Biochemist: The target is a Ner winged helix-turn-helix DNA-binding domain-containing protein from Gammaproteobacteria, possibly just one domain of it.

Its sequence is: MNHDQIKKALHDKGLTFTALAKASGKKYQTLTACSMRKVTSKPCALIIAAGLGMDVNEVFPDVEQYKSKSRKELTTGSLDKAKAALKKANLEVAVA

The starting design is an antibody Fv, numbered sequentially along each chain: VH: QVQLKESGPDLVQPSQTLSLTCTVSGFSLTSYAVHWVRQPPGKGLEWVGTLSYKGNTHYNSALKSRLSISRDTSKNQVFLKLSSLETEDTAMYYCTRSMLGDEGPSAMEYWGQGTSVTVSS VL: DIQMTQTTSSLSASLGDRVTFSCRASQDIKKNLNWYQQKPDGTVKLLIFYSDTLLSGVPSRFSGSGSGTDYSLTIANLEQEDFATYFCQQDYSSVITFGSGTKLEIK

Predicted starting complex, target first:
Amino acid sequence: MNHDQIKKALHDKGLTFTALAKASGKKYQTLTACSMRKVTSKPCALIIAAGLGMDVNEVFPDVEQYKSKSRKELTTGSLDKAKAALKKANLEVAVA
Amino acid sequence: QVQLKESGPDLVQPSQTLSLTCTVSGFSLTSYAVHWVRQPPGKGLEWVGTLSYKGNTHYNSALKSRLSISRDTSKNQVFLKLSSLETEDTAMYYCTRSMLGDEGPSAMEYWGQGTSVTVSS
Amino acid sequence: DIQMTQTTSSLSASLGDRVTFSCRASQDIKKNLNWYQQKPDGTVKLLIFYSDTLLSGVPSRFSGSGSGTDYSLTIANLEQEDFATYFCQQDYSSVITFGSGTKLEIK
């Protein structure tokens, strides 16, 4: 998905990058930079994908660095924080 | 294809005013910030000033009494004027674009090739 | 104005080494710290955004860290192309300042 598609899909779920920033503790600009492919940040990509209820590889198929074969890169702490924050916002979350 | 290109005189005399032009393409000046950065020979990078996406100016505190940055959005040009030149103003001058849109002074992703300015009597 | 201090003007290292560059701000800049690489030909590249976030296309051997006043750039497994000058820069203030740079030289 490109940045405009991500932004629209978040909006269709009643979300914004500001809401994701608040829920996750990430800086707004880091989330938008990740969505725009200006930066590579797997934590930010996972948060965006969680907000969309999609697998990170479905949202960011163009970024090889997100194609992990190991679950060790998904730390329990960061992913659990993202899921908990988004459940508070009454959202379902899917994680690959 | 984001591009920035600096142009202007390569040799100027002390007390004169330096006038540089940054010509941009591949983006709108109303969407991104443009910065001026200089580097004296053998020295580090020094921020000169920033023109925000809204057209607001931000200046290096040491230069601001001699400095003017402006733009012509229809011509895709940003201008630098530095008055009362001294030999210490000898440097390579770069114009740069912000990484993100809708910014003021910020991270600089795209850099021009630079233009060399020598201030000598 | 916020002063950015890179106390080491040059480092010497060999291919395959791990090196760390230090940068200190005169006040808390809340991770608003960027890292740049300048090659000997004068070309400048933004490497790190917001203390620790790599730009797309920057090799994973580069990493950034720090918060408050103390920040670091680390290059693991040095390659020939990494011999360059590295600058930190804060954008916490509307008055941007750079560190003086640290030159990485081949040993």
């Amino acid at each position: 998905m490109n940045h405009d598609q991500i932004k629209k899909a978040l909006h269709d779920k009643g979300l914004t990058f500001t809401a994701l920033a608040k829920a996750s503790g990430k800086k707004y600009q880091t989330l938008t930079a990740c969505s725009m492919r200006k930066v590579t940040s797997k934590p930010c990509a996972l948060i965006i994908a969680a907000g969309l209820g999609m697998d990170v590889n479905e949202v960011f198929p163009d970024v090889e660095q997100y194609k992990s074969k190991s679950r060790k890169e998904l730390t329990t702490g960061s992913l659990d924080k993202a899921k908990a924050a988004l459940k508070k916002a009454n959202l379902e979350v899917a994680v690959a | 294809q984001v591009q920035l290109k600096e142009s202007g005189p390569d040799l100027v005399q002390p007390s004169q005013t330096l006038s540089l032009t940054c010509t941009v393409s591949g983006f709108s000046l109303t969407s991104y910030a443009v910065h001026w950065v200089r580097q004296p020979p053998g020295k580090g990078l020094e921020w000169v000033g920033t023109l925000s996406y809204k057209g607001n100016t931000h200046y290096n505190s040491a230069l601001k009494s001699r400095l003017s940055i402006s733009r012509d959005t229809s011509k895709n040009q940003v201008f630098l004027k530095l008055s009362s030149l001294e030999t210490e103003d000898t440097a390579m001058y770069y114009c740069t674009r912000s990484m993100l849109g809708d910014e003021g002074p910020s991270a600089m992703e795209y850099w021009g090739q630079g233009t060399s300015v020598t201030v000598s009597s | 104005d916020i002063q950015m201090t890179q106390t080491t003007s040059s480092l010497s290292a060999s291919l395959g080494d791990r090196v760390t560059f230090s940068c200190r701000a005169s006040q808390d800049i809340k991770k608003n710290l960027n890292w740049y690489q300048q090659k000997p030909d004068g070309t400048v590249k933004l490497l790190i955004f917001y203390s620790d976030t790599l730009l797309s296309g920057v090799p994973s051997r580069f990493s950034g860290s720090g918060s408050g006043t103390d920040y670091s750039l680390t290059i693991a497994n040095l390659e020939q192309e990494d011999f360059a000058t590295y600058f930190c820069q804060q954008d916490y203030s509307s008055v941007i300042t750079f560190g003086s740079g640290t030159k990485l030289e081949i040993k």

How does it sit?

Structural biologist: Every structure and binding effect we discuss is computed; none is measured. The Fv covers a helical stretch of the target, including Q29, T30 and A33, and the flanking loops, which carry K27 on one side and R37 to T40 on the other.

Target K38 packs against heavy-chain M99 and E109, forms a salt bridge with E109 and hydrogen bonds to Y110, with the like charge of heavy-chain R97 nearby. Heavy-chain L100 rests on target Q29 and A33. Light-chain N32 and Y50 meet target K27, while light-chain F49, T53 and L55 gather around target V39. Light-chain L54 and S56 hydrogen bond to the backbone of that target loop.

Biochemist: Does heavy-chain M to D at position 99, with E to Y at position 109, improve binding?

Structural biologist: No, it is a predicted regression. Both CDR-H3 residues pack on target K38 in the parent, and the candidate has no reliable pose. Aspartate offers a negative charge, but probably replaces neither methionine's nonpolar surface nor the salt bridge from position 109.

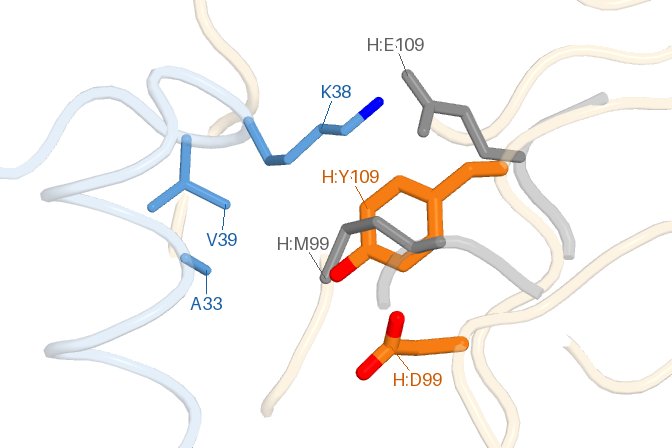
Heavy-chain M99D and E109Y laid onto the parent's pose near target A33, K38 and V39, with old side chains gray, new ones orange and target residues blue. Here and below, any dashes link polar atoms that lie close in one sampled model; a bond that most other predictions lack is treated as absent in the text.

Biochemist: Would heavy-chain Y to D at position 32, with light-chain L to M at position 54, be worth keeping?

Structural biologist: No, predicted binding declines. Heavy-chain Y32, in CDR-H1, only grazes target M36, and light-chain L54, in CDR-L2, bonds to target T40 through its backbone, which methionine could also do. The candidate's placement is uncertain, and those contacts don't explain the loss.

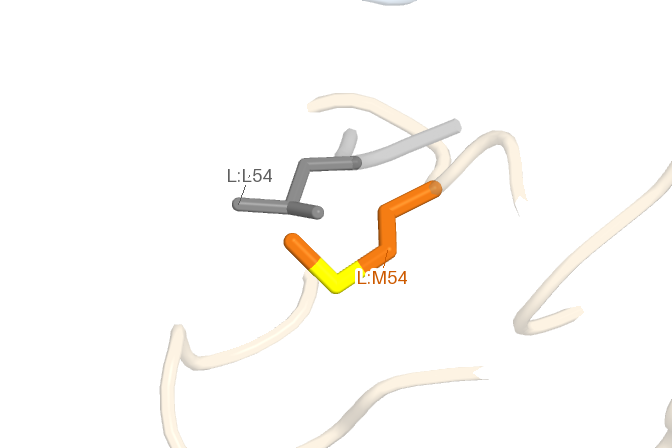
Light-chain L54M, with no target residue close enough to be drawn.

Biochemist: Predict the outcome of heavy-chain L to Q at position 100, with light-chain L to R at position 55.

Structural biologist: Complex formation is predicted to be disfavoured. The heavy-chain leucine lies on target Q29 and A33, the light-chain one on target V39. No dependable pose emerges. Polar groups may suit these packing sites poorly, though I can't separate the two effects.

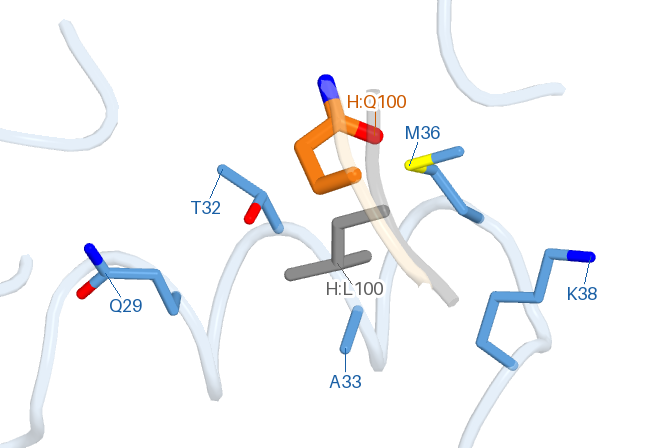
Heavy-chain L100Q laid onto the parent's pose near target Q29, A33 and M36.

Biochemist: Is it true that heavy-chain E to Y at position 109, alone, leaves binding unaffected?

Structural biologist: No, binding is expected to drop, and the candidate finds no convincing fit. Tyrosine could pack against target K38 but cannot balance its charge. I infer that the salt bridge matters, especially with heavy-chain R97 so close.

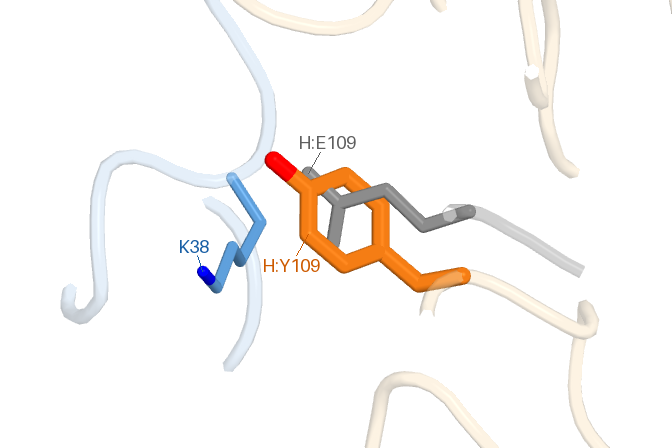
Heavy-chain E109Y beside target K38.

Biochemist: Is heavy-chain L to W at position 100, with light-chain L to I at position 54, an improvement?

Structural biologist: No, the prediction is a regression, with no trustworthy pose. Tryptophan may be too bulky where leucine meets target Q29 and A33. Isoleucine could in principle keep the backbone bond to target T40, but this pair doesn't reveal its own effect.

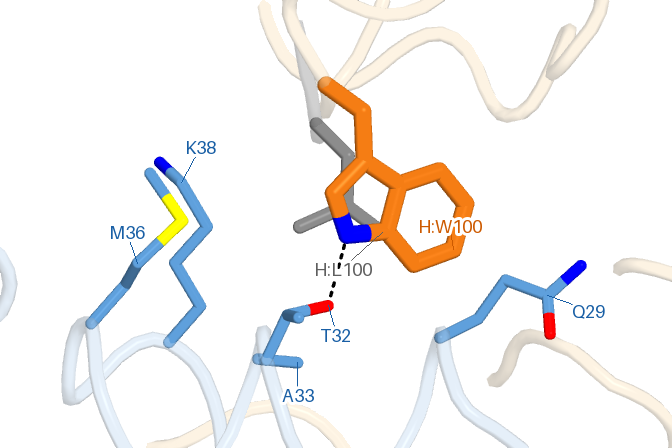
Heavy-chain L100W near target Q29, A33 and M36.

Biochemist: If we adopt light-chain L to D at position 55, is it worth keeping?

Structural biologist: No, modelled binding declines. Leucine packs on target V39, whereas the aspartate candidate cannot be placed with confidence. Burying a charge against valine is probably costly, even with target K38 next door.

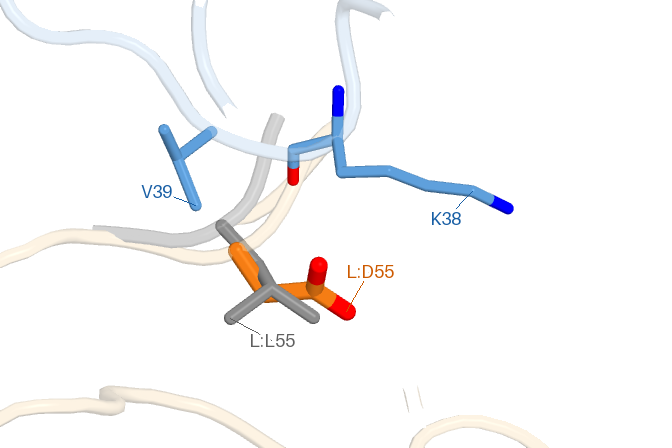
Light-chain L55D laid onto the parent's pose beside target K38 and V39.

Biochemist: What do you predict for light-chain N to W at position 32, with Y to W at position 50?

Structural biologist: Complex formation should be disfavoured. In the parent, N32 in CDR-L1 hydrogen bonds to target K27, and Y50 in CDR-L2 packs on it. The candidate has no settled pose; two large rings may crowd that lysine.

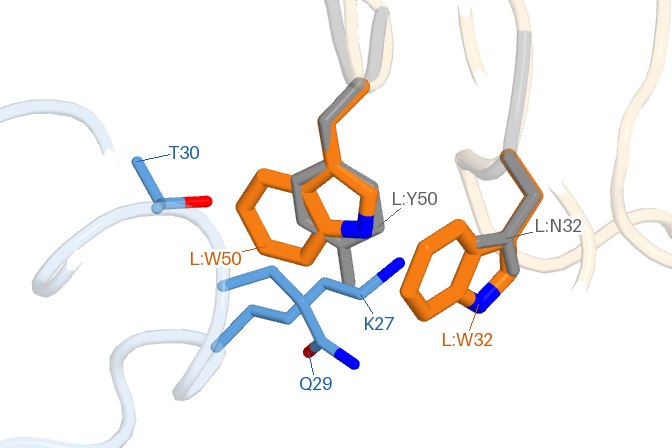
Light-chain N32W and Y50W laid onto the parent's pose near target K27, Q29 and T30.

Biochemist: Would light-chain Y to W at position 50, by itself, leave binding unaffected?

Structural biologist: No, predicted binding drops, again without a reliable pose. Keeping an aromatic ring next to target K27 seems insufficient, perhaps because tryptophan needs more room than tyrosine.

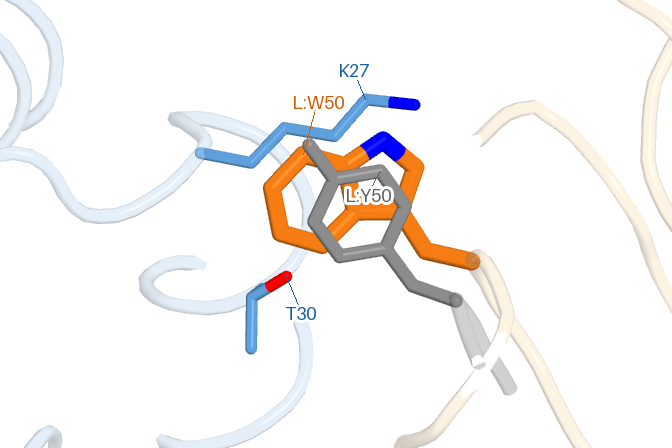
Light-chain Y50W near target K27 and T30.

Biochemist: Does light-chain L to I at position 55 represent an improvement?

Structural biologist: Yes, a large predicted improvement, and this candidate becomes the parent. Leucine packs on target V39, while isoleucine only brushes K38 and V39. Meanwhile, light-chain F49 gains packing on target T30. Isoleucine stays nonpolar but branches nearer the backbone, which may let its neighbours seat better. The contacts alone don't account for so large a gain.

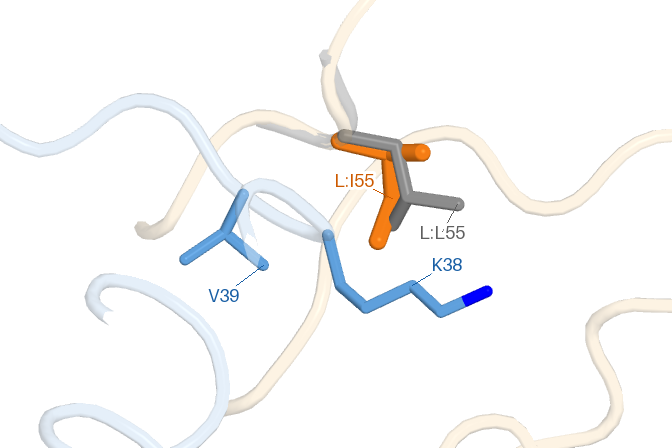
Light-chain L55I beside target K38 and V39.

Biochemist: Would light-chain K to E at position 31, with Y to K at position 50, be worth adopting?

Structural biologist: Yes, predicted binding improves greatly, and both carry forward. K31 has no steady target contact, whereas E31 lightly touches target K27. K50 packs on that lysine, as tyrosine does. Light-chain K30 gains a backbone hydrogen bond to target K27 while light-chain N32 loses its bond there, and light-chain F49 trades target T30 for A33. Glutamate may suit this lysine-rich surface, and K50 may fit more flexibly than a ring, but neither can take sole credit.

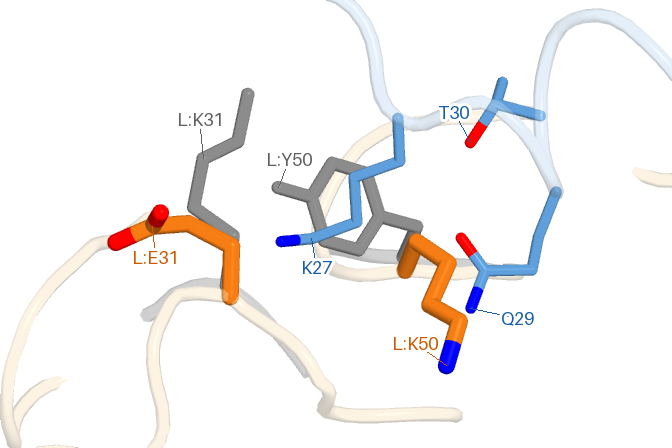
Light-chain K31E and Y50K near target K27, Q29 and T30.

Biochemist: Predict the outcome of light-chain T to A at position 53, with L to I at position 54.

Structural biologist: Complex formation is predicted to be favoured, and this is the new parent. Alanine keeps threonine's packing on target V39 but lets go of T30, and I54 keeps the backbone bond to target T40. Heavy-chain M99 gains a backbone hydrogen bond to target K38, light-chain S56 packs on K38, and light-chain N32 packs on target K27. In exchange, heavy-chain E109 loses its packing on target K38, Y110 its hydrogen bond there, and L100 a contact with target M36. A smaller residue at 53 may let the loop settle differently, though the pair isn't separated.

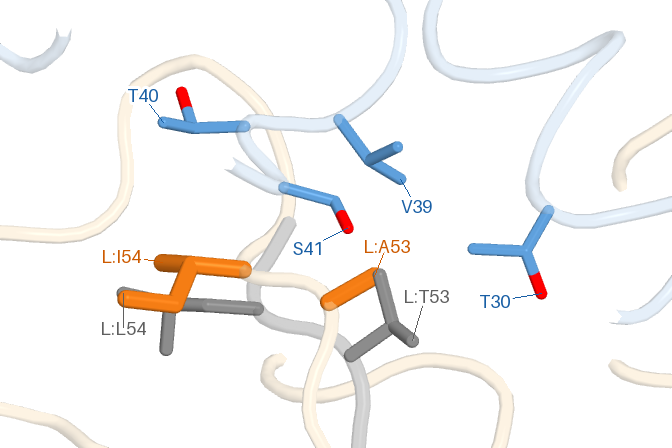
Light-chain T53A and L54I near target T30, V39 and T40.

Biochemist: Is binding unaffected by light-chain F to V at position 49, with S to H at position 56?

Structural biologist: No, it is predicted to drop sharply. F49 is a framework residue, yet in this parent it spans target Q29, T30, A33 and V39. Valine merely grazes V39. H56 retains serine's backbone bond and packing with target K38, so the missing ring is the likelier cause, though unproven.

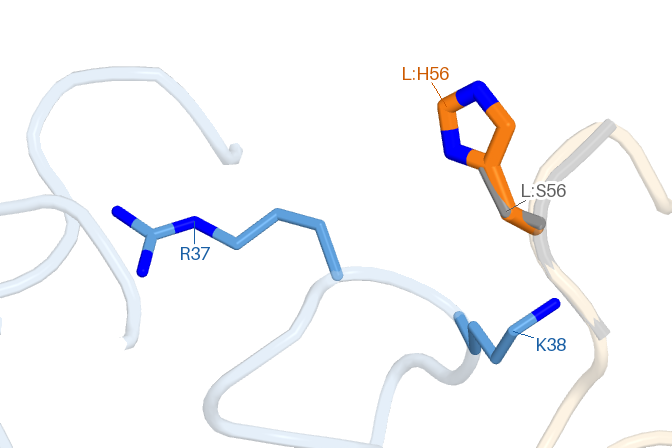
Light-chain S56H beside target R37 and K38.

Biochemist: Does light-chain F to K at position 49 improve binding?

Structural biologist: No, it is a large predicted regression, leaving no credible pose. A charged, flexible chain probably cannot replace the broad nonpolar face that bridges the target's helix and V39. That fits the valine result too.

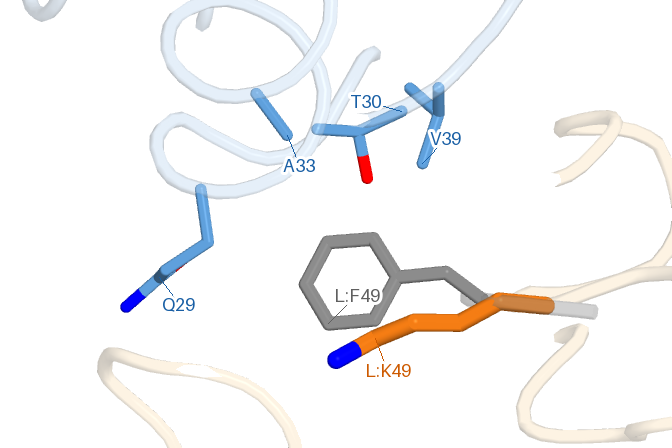
Light-chain F49K near target Q29, T30, A33 and V39.

Biochemist: Would light-chain N to Q at position 32 be worth keeping?

Structural biologist: Not especially; computed binding barely changes, so the parent stays. Both amides pack on target K27, and the extra length appears to add nothing.

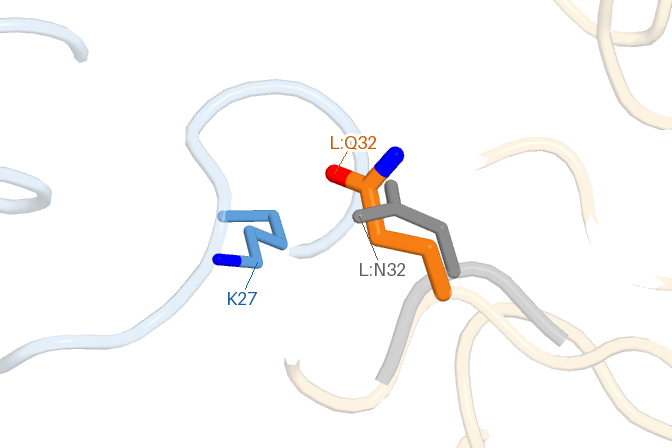
Light-chain N32Q beside target K27.

Biochemist: What is your prediction for light-chain K to Y at position 50, with A to I at position 53?

Structural biologist: Complex formation is predicted to be strongly disfavoured. In this parent, K50 packs on target Q29 and A53 on target V39. The candidate's pose is unresolved. Added bulk may obstruct the fit, but tyrosine is accommodated in the starting design, so I can't simply blame the ring.

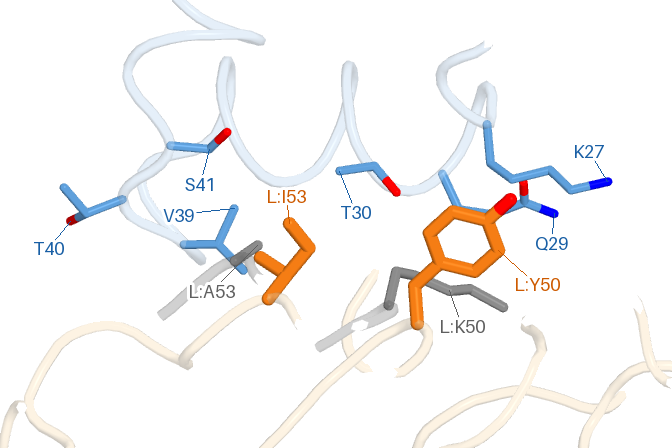
Light-chain K50Y and A53I near target K27, Q29, T30 and V39.

Biochemist: Is it true that light-chain I to V at position 55 leaves binding unaffected?

Structural biologist: Yes, essentially unaffected in the prediction, and the parent keeps isoleucine. Both make only glancing contact with target K38 and V39. Both also branch at the beta carbon, suggesting that this nonpolar shape matters more than reach.

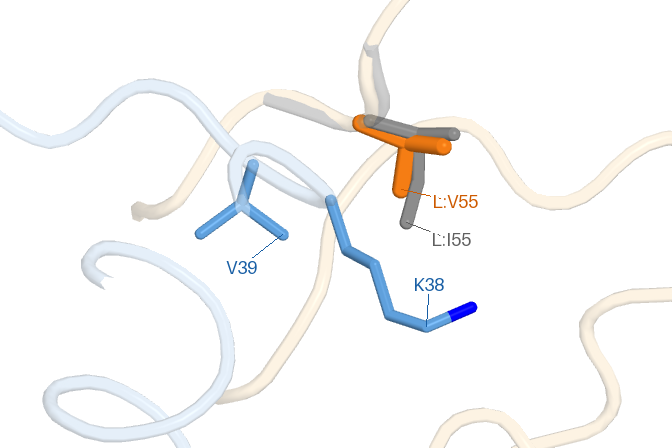
Light-chain I55V beside target K38 and V39.

Biochemist: Is heavy-chain R to Y at position 97, with light-chain S to P at position 56, an improvement?

Structural biologist: No, a large regression is predicted. Tyrosine removes the like charge near target K38 but makes no steady contact. Proline packs on target K38 and V39, but serine's backbone bond to K38 is gone, plausibly because proline has no amide hydrogen. CDR-H3 contacts also shift: heavy-chain M99 loses its packing on target K38, L100 moves from target Q29 and A33 to K38 and V39, and D102 hydrogen bonds to target Q29. Either substitution could be responsible.

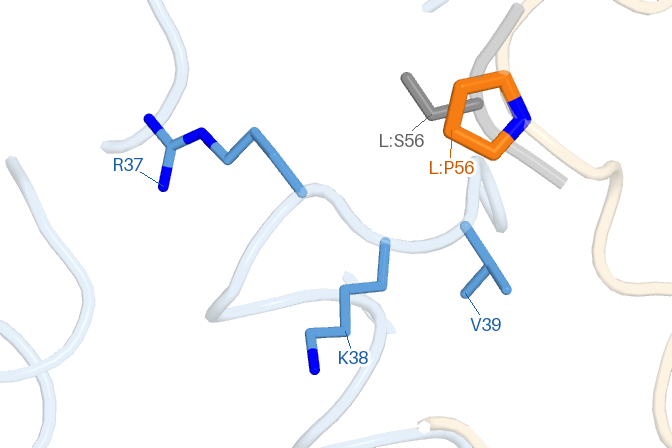
Light-chain S56P near target R37, K38 and V39.

Biochemist: Would light-chain A to I at position 53, with I to L at position 54, be worth adopting?

Structural biologist: No, predicted binding declines steeply. I53 reaches target T30 as well as V39, but L54 only skims V39 and T40, without the backbone bond. The contacts gained when A53 and I54 came in disappear, and those given up return. Leucine makes that backbone bond in the starting design, so I suspect bulk at 53 holds the loop away, though no candidate isolates it.

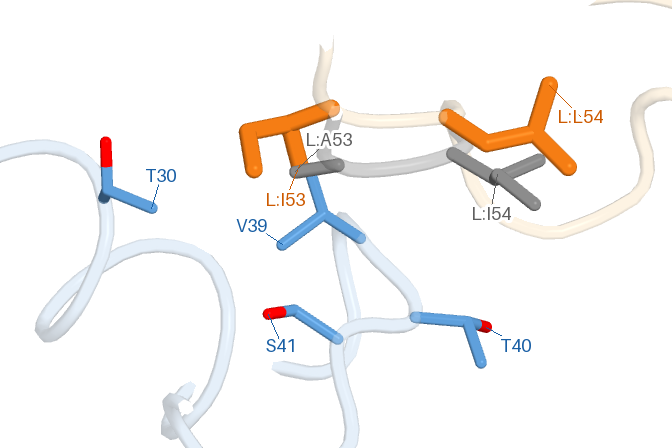
Light-chain A53I and I54L near target T30, V39 and T40.

Biochemist: Which design comes out best overall?

Structural biologist: The one with light-chain K31E, Y50K, T53A, L54I and L55I, and an unchanged heavy chain. Its predicted binding is far better than the start's, and its modelled interface is confident.

Its sequence is: VH: QVQLKESGPDLVQPSQTLSLTCTVSGFSLTSYAVHWVRQPPGKGLEWVGTLSYKGNTHYNSALKSRLSISRDTSKNQVFLKLSSLETEDTAMYYCTRSMLGDEGPSAMEYWGQGTSVTVSS VL: DIQMTQTTSSLSASLGDRVTFSCRASQDIKENLNWYQQKPDGTVKLLIFKSDAIISGVPSRFSGSGSGTDYSLTIANLEQEDFATYFCQQDYSSVITFGSGTKLEIK

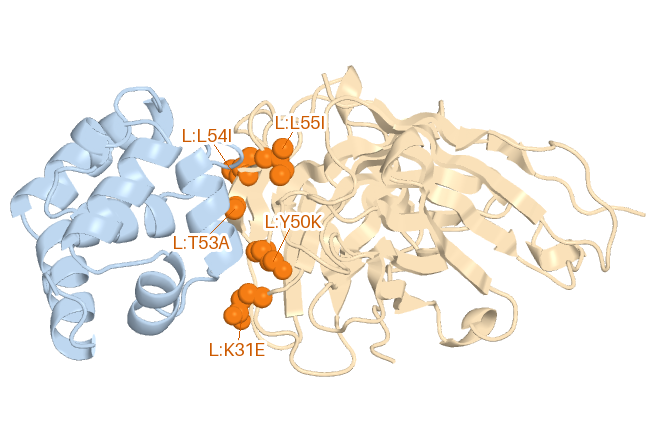
The whole final complex, with the target pale blue, the binder pale orange and side chains that differ from the start as orange spheres.

Biochemist: So what does this target want from a binder?

Structural biologist: The predictions favour a broad aromatic side chain at light-chain 49, spanning target Q29, T30, A33 and V39, and an acid at heavy-chain 109 to pair with target K38. Heavy-chain M99 and L100 supply medium-sized nonpolar packing on that lysine and the helix.

Along the target's K38 to T40 loop, they favour backbone hydrogen bonds from light-chain 54 and 56, small A53 paired with I54, and isoleucine or valine at 55. Near target K27 and Q29, they favour light-chain E31 and K50 together, with either amide at light-chain 32.

They argue against charge at light-chain 49 or 55, tryptophan at light-chain 50, and giving up the heavy-chain E109 salt bridge. On weaker evidence from paired substitutions, they also disfavour bulk at light-chain 53, proline at light-chain 56, and polar or oversized residues at heavy-chain 100.